# Fitting a nanobody to a fungal acylphosphatase

A tryptophan in a loop marks this site on an acylphosphatase from Fungi incertae sedis, beside helices rich in charged side chains. The binder is a nanobody. All structures and binding outcomes here are computed, not measured.

Target: MTPTPSIVSTGFEVFGKVQGVWFRKYCVENGNKLRVVGWVRNTDRGTVEGIVQGEADQVEVFKQRLKTGSPKSRVDRCEYTSQATIAKLEYSNFEKR

Starting binder: QVQLVESGGGLVQAGGSLRLSCAASGFTVRYNIMYWYRQAPGKEREWVAAIDSGGDETEYADSVKGRFTISRDNAKNTVYLQMNSLKPEDTAVYYCYVFLYRDYWGQGTQVTVSA

This is the structural model for those sequences.
Amino acid sequence: MTPTPSIVSTGFEVFGKVQGVWFRKYCVENGNKLRVVGWVRNTDRGTVEGIVQGEADQVEVFKQRLKTGSPKSRVDRCEYTSQATIAKLEYSNFEKR
Amino acid sequence: QVQLVESGGGLVQAGGSLRLSCAASGFTVRYNIMYWYRQAPGKEREWVAAIDSGGDETEYADSVKGRFTISRDNAKNTVYLQMNSLKPEDTAVYYCYVFLYRDYWGQGTQVTVSA
């Protein structure tokens, strides 16, 4: 029996020196290369937040890229929310908001 | 097969200039963020410069801003690092890097800046 690929959805918030350091551009590039979908934005509290959806393995790689961060960033921690298996993707691409 | 090949390194006197090239194959540089890193003896590899996909926006480490320029030639599938006003502190092996679905590094090219 071959396992059915799981589509997962994960909310995230990244804390540290993460605004003004190409972080959202970095996330968009990683998301499109990993063929995951969702969005990323800066928050009023100095963090970067978003949602990522896709195959579980690709979402895990995306989460590792969040921990690495863009070259000028310093990632102090990532918080993940709303982690769930979903029936279908809710976005068509990965974009900046 | 993804491959990055750096060239253009060498020995140069302080104040001089060099232009590094990174010839890419197996993917298109136009649609990818491309990076230069360097590693000096006894130090960790450090980021130097980046150029974004499609938009030609660039970013630089503070230590090289104003002296180094990253660029690309999409027709040749090649990324460049123009290094001006070189200092002995710039002595390092310079690496071209891209993230696709995993990390890809070139073999590096040595730059040596004599006082």

Numbering is sequential along each chain, not by an antibody scheme. Each step makes substitutions in the template, the best binder so far, and is compared with it.

## Step 1

Problem: Does S53→N in CDR2 reduce predicted affinity?

Solution: No, it raises it, and N53 enters the template. The serine's hydrogen bond to target E29 goes, but binder Y35 and the I33 backbone now bond to E29, and binder F99 meets target K33. The benefit may be indirect.

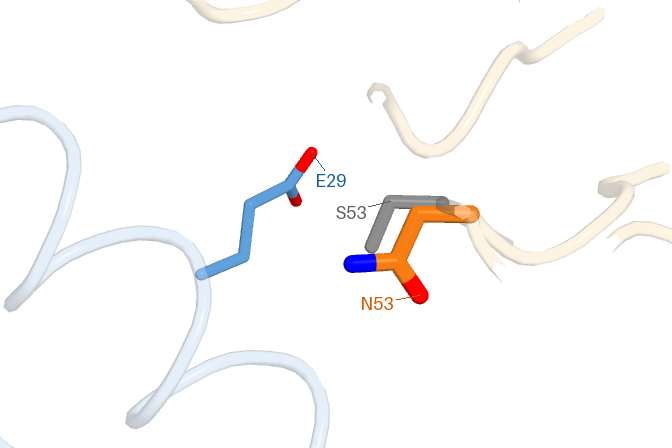
S53→N near target E29, with the old side chain gray, the new one orange and the target blue. Here and below, any dashes link polar atoms that lie close in one sampled model; the text counts only contacts that most of the models share.

## Step 2

Problem: Is the predicted effect of A50→D in CDR2 positive, negative, or null?

Solution: Strongly negative, so A50 stays. Alanine rests against target W22, whereas aspartate yields no reliable pose. Burying a charge against that ring is probably costly.

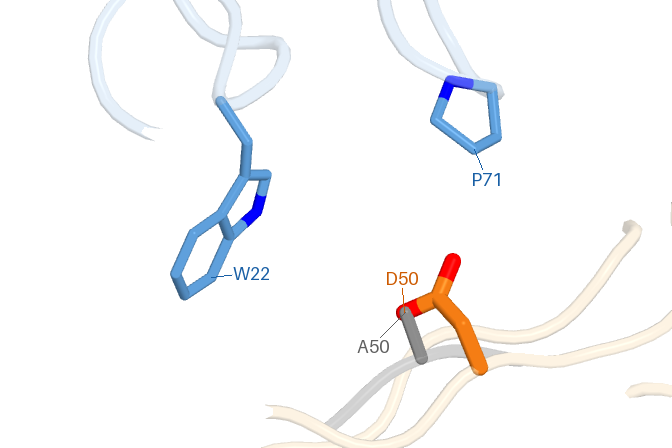
A50→D with target W22 and P71.

## Step 3

Problem: Identify the impact of T58→K in CDR2 on modelled binding strength.

Solution: It is essentially unaffected, and T58 stays. Both side chains merely graze target W22.

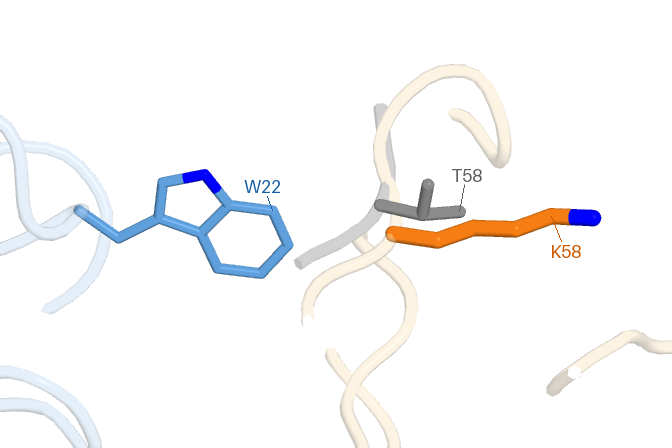
T58→K beside target W22.

## Step 4

Problem: Does N32→S in CDR1 reduce predicted affinity?

Solution: No, it raises it, and S32 is adopted. Serine keeps the hydrogen bond to target K33, which gains a backbone bond from binder Y31 and packing from L100. Although the Y35–E29 bond and F99–K33 contact lapse, the shorter side chain may let CDR1 settle closer.

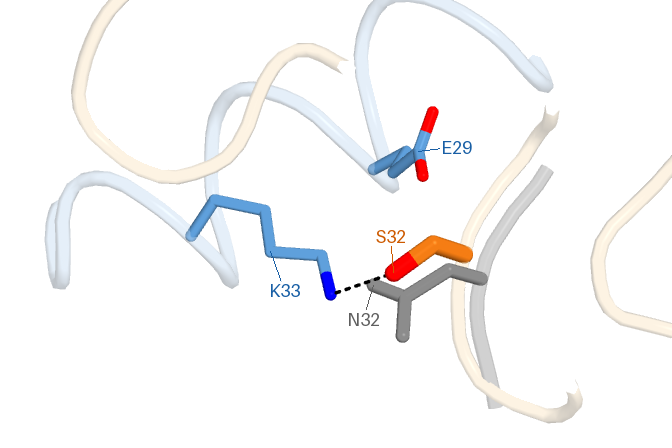
N32→S with target E29 and K33.

## Step 5

Problem: Is the predicted effect of Y31→W in CDR1 positive, negative, or null?

Solution: About null, so Y31 stays. Either residue bonds to target K33 through its backbone, which needs no particular ring.

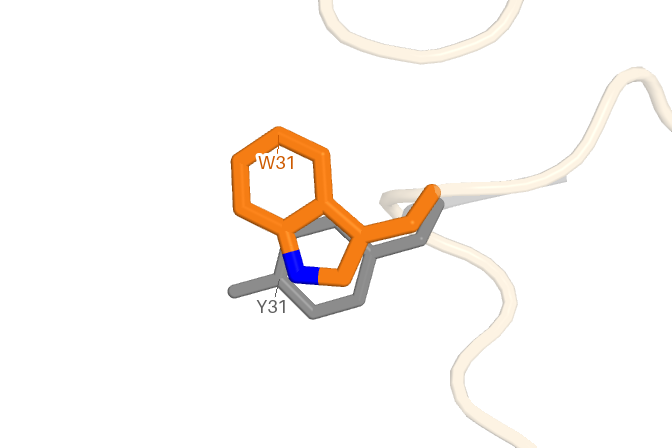
Y31→W, with no target residue near enough to draw.

## Step 6

Problem: What does Y35→A in CDR1 do to modelled binding strength?

Solution: It falls sharply, with no dependable pose, and Y35 stays. Tyrosine packs against target P71; alanine is probably too small to fill that space.

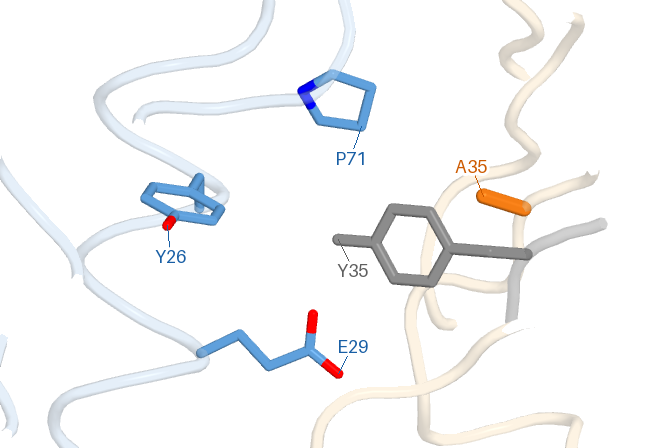
Y35→A with target Y26, E29 and P71.

## Step 7

Problem: Does F99→T in CDR3 reduce predicted affinity?

Solution: Yes, greatly, so F99 stays. Phenylalanine lies against target N30, L34 and R65. Threonine offers a hydrogen bond to N30 instead, and binder Y97 loses its bond to R65. New bonds from binder N53 and L100 apparently cannot replace the ring's packing.

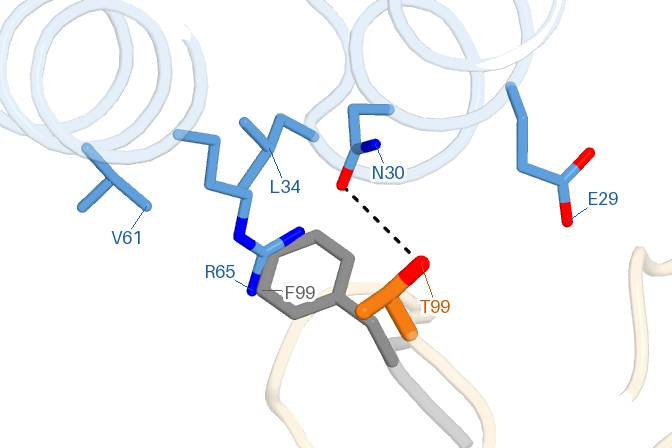
F99→T with target N30, L34 and R65.

## Step 8

Problem: Is the predicted effect of S32→D + Y35→S in CDR1, together with Y101→L in CDR3, positive, negative, or null?

Solution: Strongly negative, and the template stands. S32 bonds to target K33, Y35 packs against P71, and Y101 skims K33 and L34; the variant has no trustworthy pose. Step 6 makes the missing Y35 ring a suspect, but no substitution is isolated.

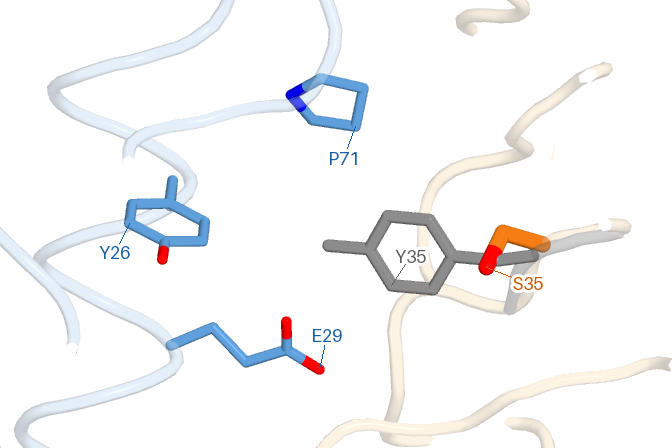
Y35→S, overlaid on the template's pose, with target Y26, E29 and P71.

## Step 9

Problem: How does modelled binding respond to E59→D in CDR2 with F99→Q + L100→E in CDR3?

Solution: It weakens greatly, and none is kept. D59 retains the salt bridge to target K72, and E100 forms one with K33. Q99, however, trades target N30 and L34 for Y26, and the binder's Y97 loses its bond to R65. Losing phenylalanine plausibly hurts again, though the effects are entangled.

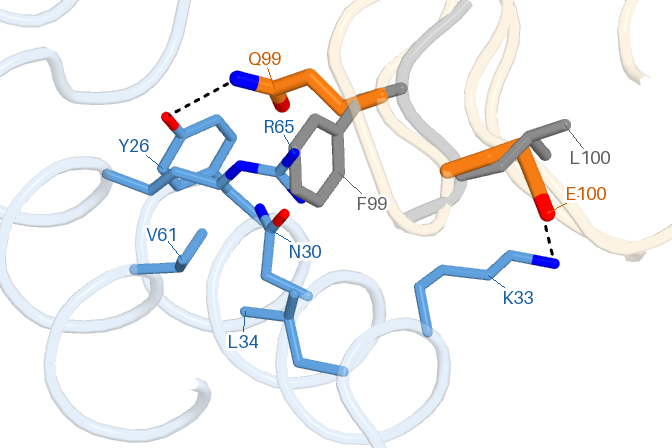
F99→Q + L100→E with target Y26, K33, L34 and R65.

## Step 10

Problem: Does Y97→L in CDR3 reduce predicted affinity?

Solution: No, it raises it, and L97 joins the template. Tyrosine's hydrogen bond to target R65 disappears and leucine makes no lasting contact, but binder F99 regains target K33. Perhaps the smaller neighbor lets that ring sit better.

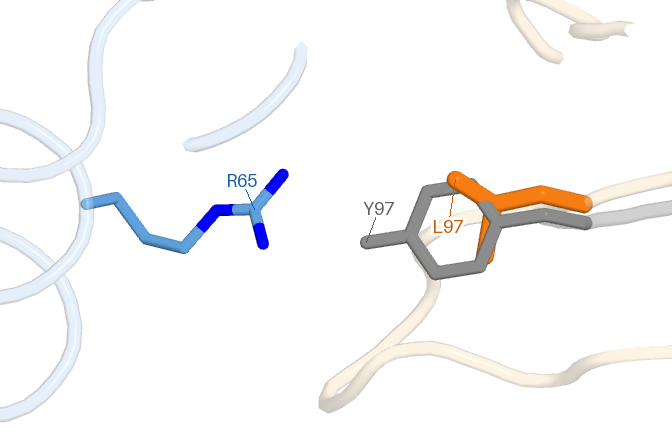
Y97→L near target R65.

## Step 11

Problem: Is the predicted effect of Y31→S in CDR1 with G55→D + D56→G in CDR2 positive, negative, or null?

Solution: Positive, and all three carry forward. Position 31 keeps its backbone bond to target K33, while 55 and 56 have no stable target contact before or after. The contacts do not explain the gain.

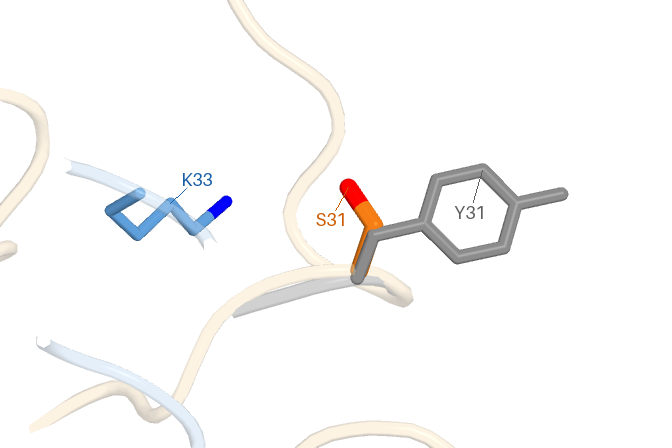
Y31→S near target K33.

## Step 12

Problem: Identify the impact of E57→S in CDR2 on modelled binding strength.

Solution: It drops steeply, so E57 stays. Glutamate forms a salt bridge with target K25; short, neutral serine only brushes W22. New bonds form to target E29 and K72, but binder I33 loses its bond to E29, and F99 leaves N30 and K33. The bridge may steady the whole interface.

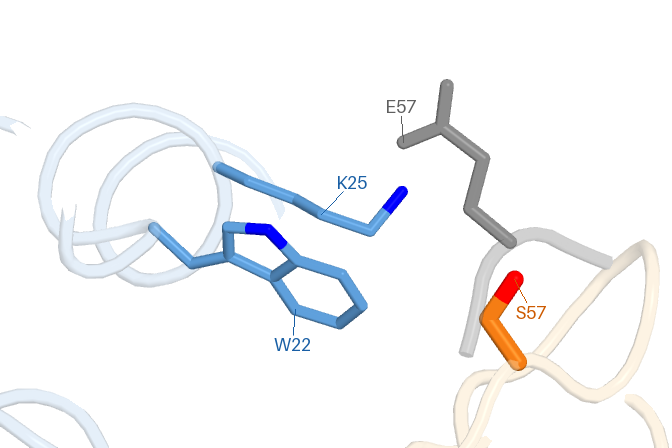
E57→S with target W22 and K25.

## Step 13

Problem: Does D103→I in CDR3 reduce predicted affinity?

Solution: Yes, greatly, and D103 stays. Isoleucine cannot replace the salt bridge to target R65, and binder F99 loses target K33 and L34. The charge pair probably helps hold CDR3 in place.

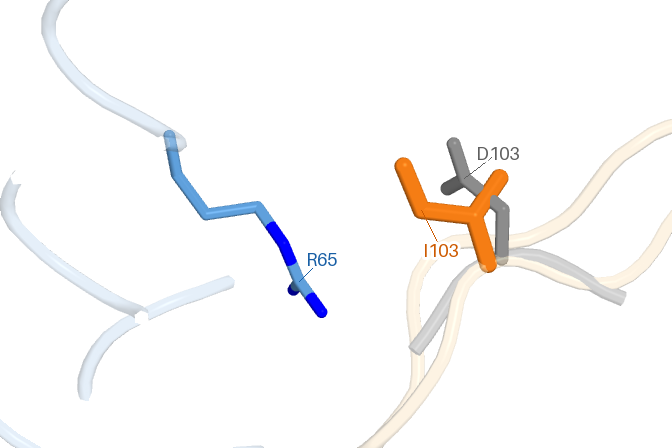
D103→I beside target R65.

## Step 14

Problem: Is the predicted effect of S31→L in CDR1 positive, negative, or null?

Solution: Roughly null, so S31 stays. The backbone bond to target K33 again survives a change of side chain.

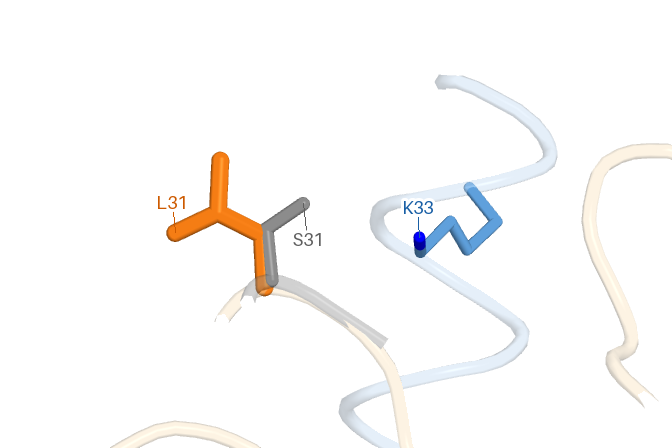
S31→L near target K33.

## Step 15

Problem: What happens to modelled binding with S32→D in CDR1 and T58→V + E59→V in CDR2?

Solution: It weakens greatly, and the template stands. D32 forms a salt bridge with target K33 and V58 leaves W22. V59 gives up W22 and the K72 salt bridge, packing against P71 and K72 instead. The binder shifts, losing its CDR1 backbone bonds to K33 and E29. Blame cannot be assigned to one substitution.

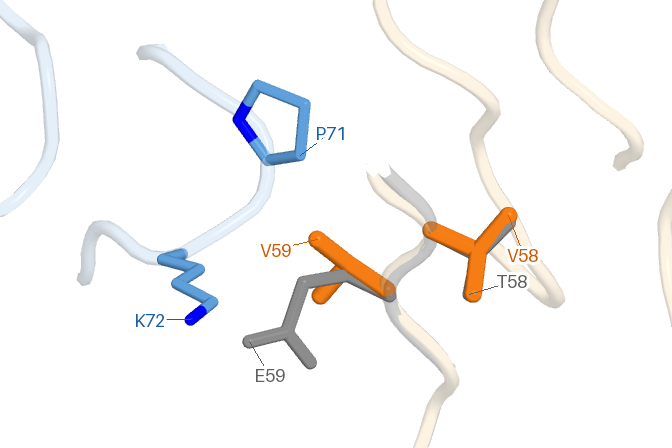
T58→V + E59→V with target P71 and K72, the old binder overlaid on the new pose.

## Step 16

Problem: Does E59→D in CDR2 reduce predicted affinity?

Solution: No, it raises it, and D59 is adopted. Aspartate preserves the contact with target W22 and the salt bridge to K72, and also packs against that lysine, suggesting a snugger fit. The other substitutions in step 9 evidently could have masked this benefit.

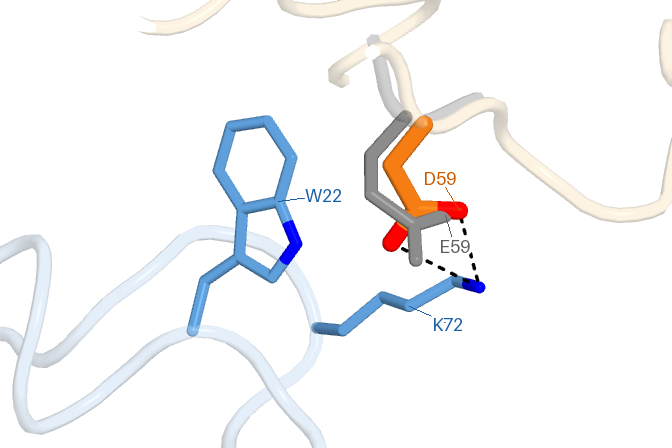
E59→D with target W22 and K72.

## Step 17

Problem: Is the predicted effect of D59→E in CDR2 with Y101→E + R102→L in CDR3 positive, negative, or null?

Solution: Strongly negative, so none is kept. E59 undoes the previous gain and its packing on target K72. E101 touches the target only lightly, like the tyrosine, and L102 adds a backbone bond to R65. Binder F99 moves from target N30, K33 and L34 toward Y26, which may deepen the loss.

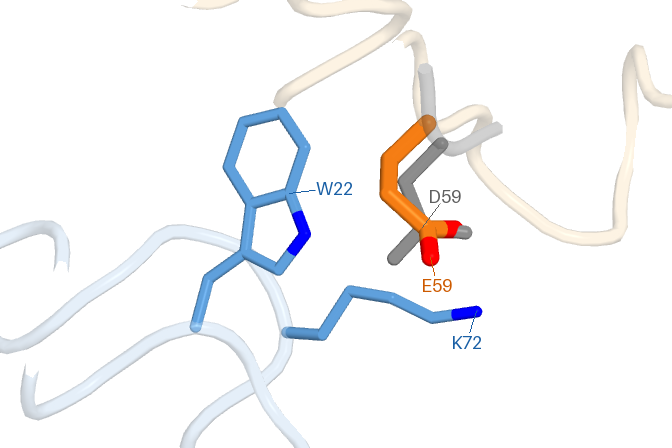
D59→E with target W22 and K72.

## Step 18

Problem: Identify the impact of F99→D in CDR3 on modelled binding strength.

Solution: It falls sharply, leaving no credible pose, and F99 stays. Despite nearby target K33 and R65, this spot seems to need nonpolar bulk against L34 and their hydrocarbon stems more than a complementary charge.

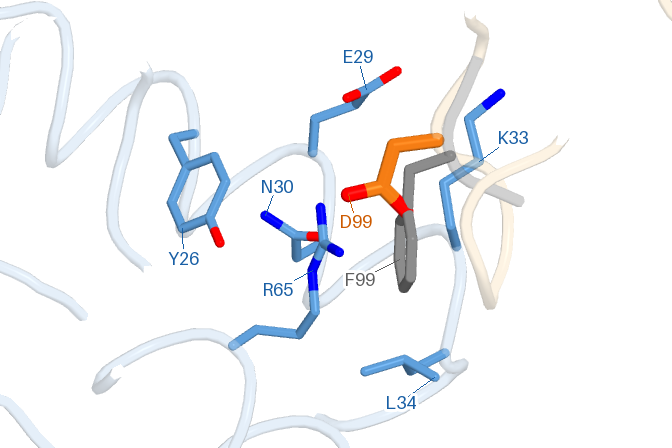
F99→D, overlaid on the template's pose, with target N30, K33, L34 and R65.

## Step 19

Problem: Does S32→N in CDR1 reduce predicted affinity?

Solution: Yes, it reduces it, so S32 stays. Asparagine still bonds to target K33, but the backbone bonds of binder S31 and I33 vanish, as does L100's packing. This mirrors step 4, suggesting that size matters here.

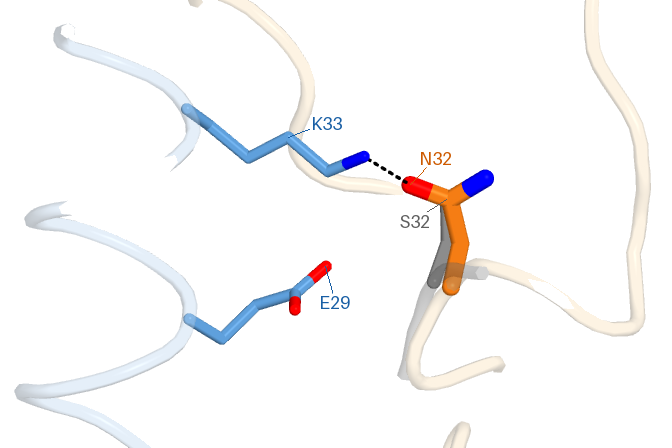
S32→N with target E29 and K33.

## What this target wants

The best design comes from step 16 and is predicted to bind far better than the start, with a confidently modelled interface. It carries Y31→S + N32→S + S53→N + G55→D + D56→G + E59→D + Y97→L.

Final binder: QVQLVESGGGLVQAGGSLRLSCAASGFTVRSSIMYWYRQAPGKEREWVAAIDNGDGETDYADSVKGRFTISRDNAKNTVYLQMNSLKPEDTAVYYCLVFLYRDYWGQGTQVTVSA

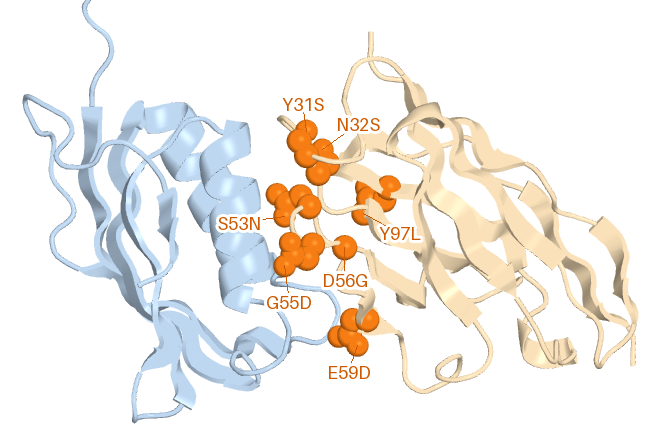
The final complex, with the target pale blue, the binder pale orange and side chains that differ from the start as orange spheres.

The predictions favor nonpolar packing supported by acidic side chains. On the binder, keep small A50 against target W22, aromatic Y35 and framework W47 against P71, and F99 across N30, K33, L34 and R65. Meet the target's positive charges with D52 and E57 at K25, short D59 at K72, and D103 at R65. W47 and D52 are supported by their contacts alone, since neither is varied.

In CDR1, the predictions prefer serine to asparagine at 32, with the neighboring backbone bonding to target K33 and E29. Position 31 accepts varied side chains, 58 tolerates lysine, and 53 and 97 do better with asparagine and leucine despite losing direct hydrogen bonds.

The models argue against putting aspartate at 50, shrinking Y35, making F99 polar, or removing the charge from E57 or D103. A new hydrogen bond or salt bridge is a poor trade when it costs the packing around it.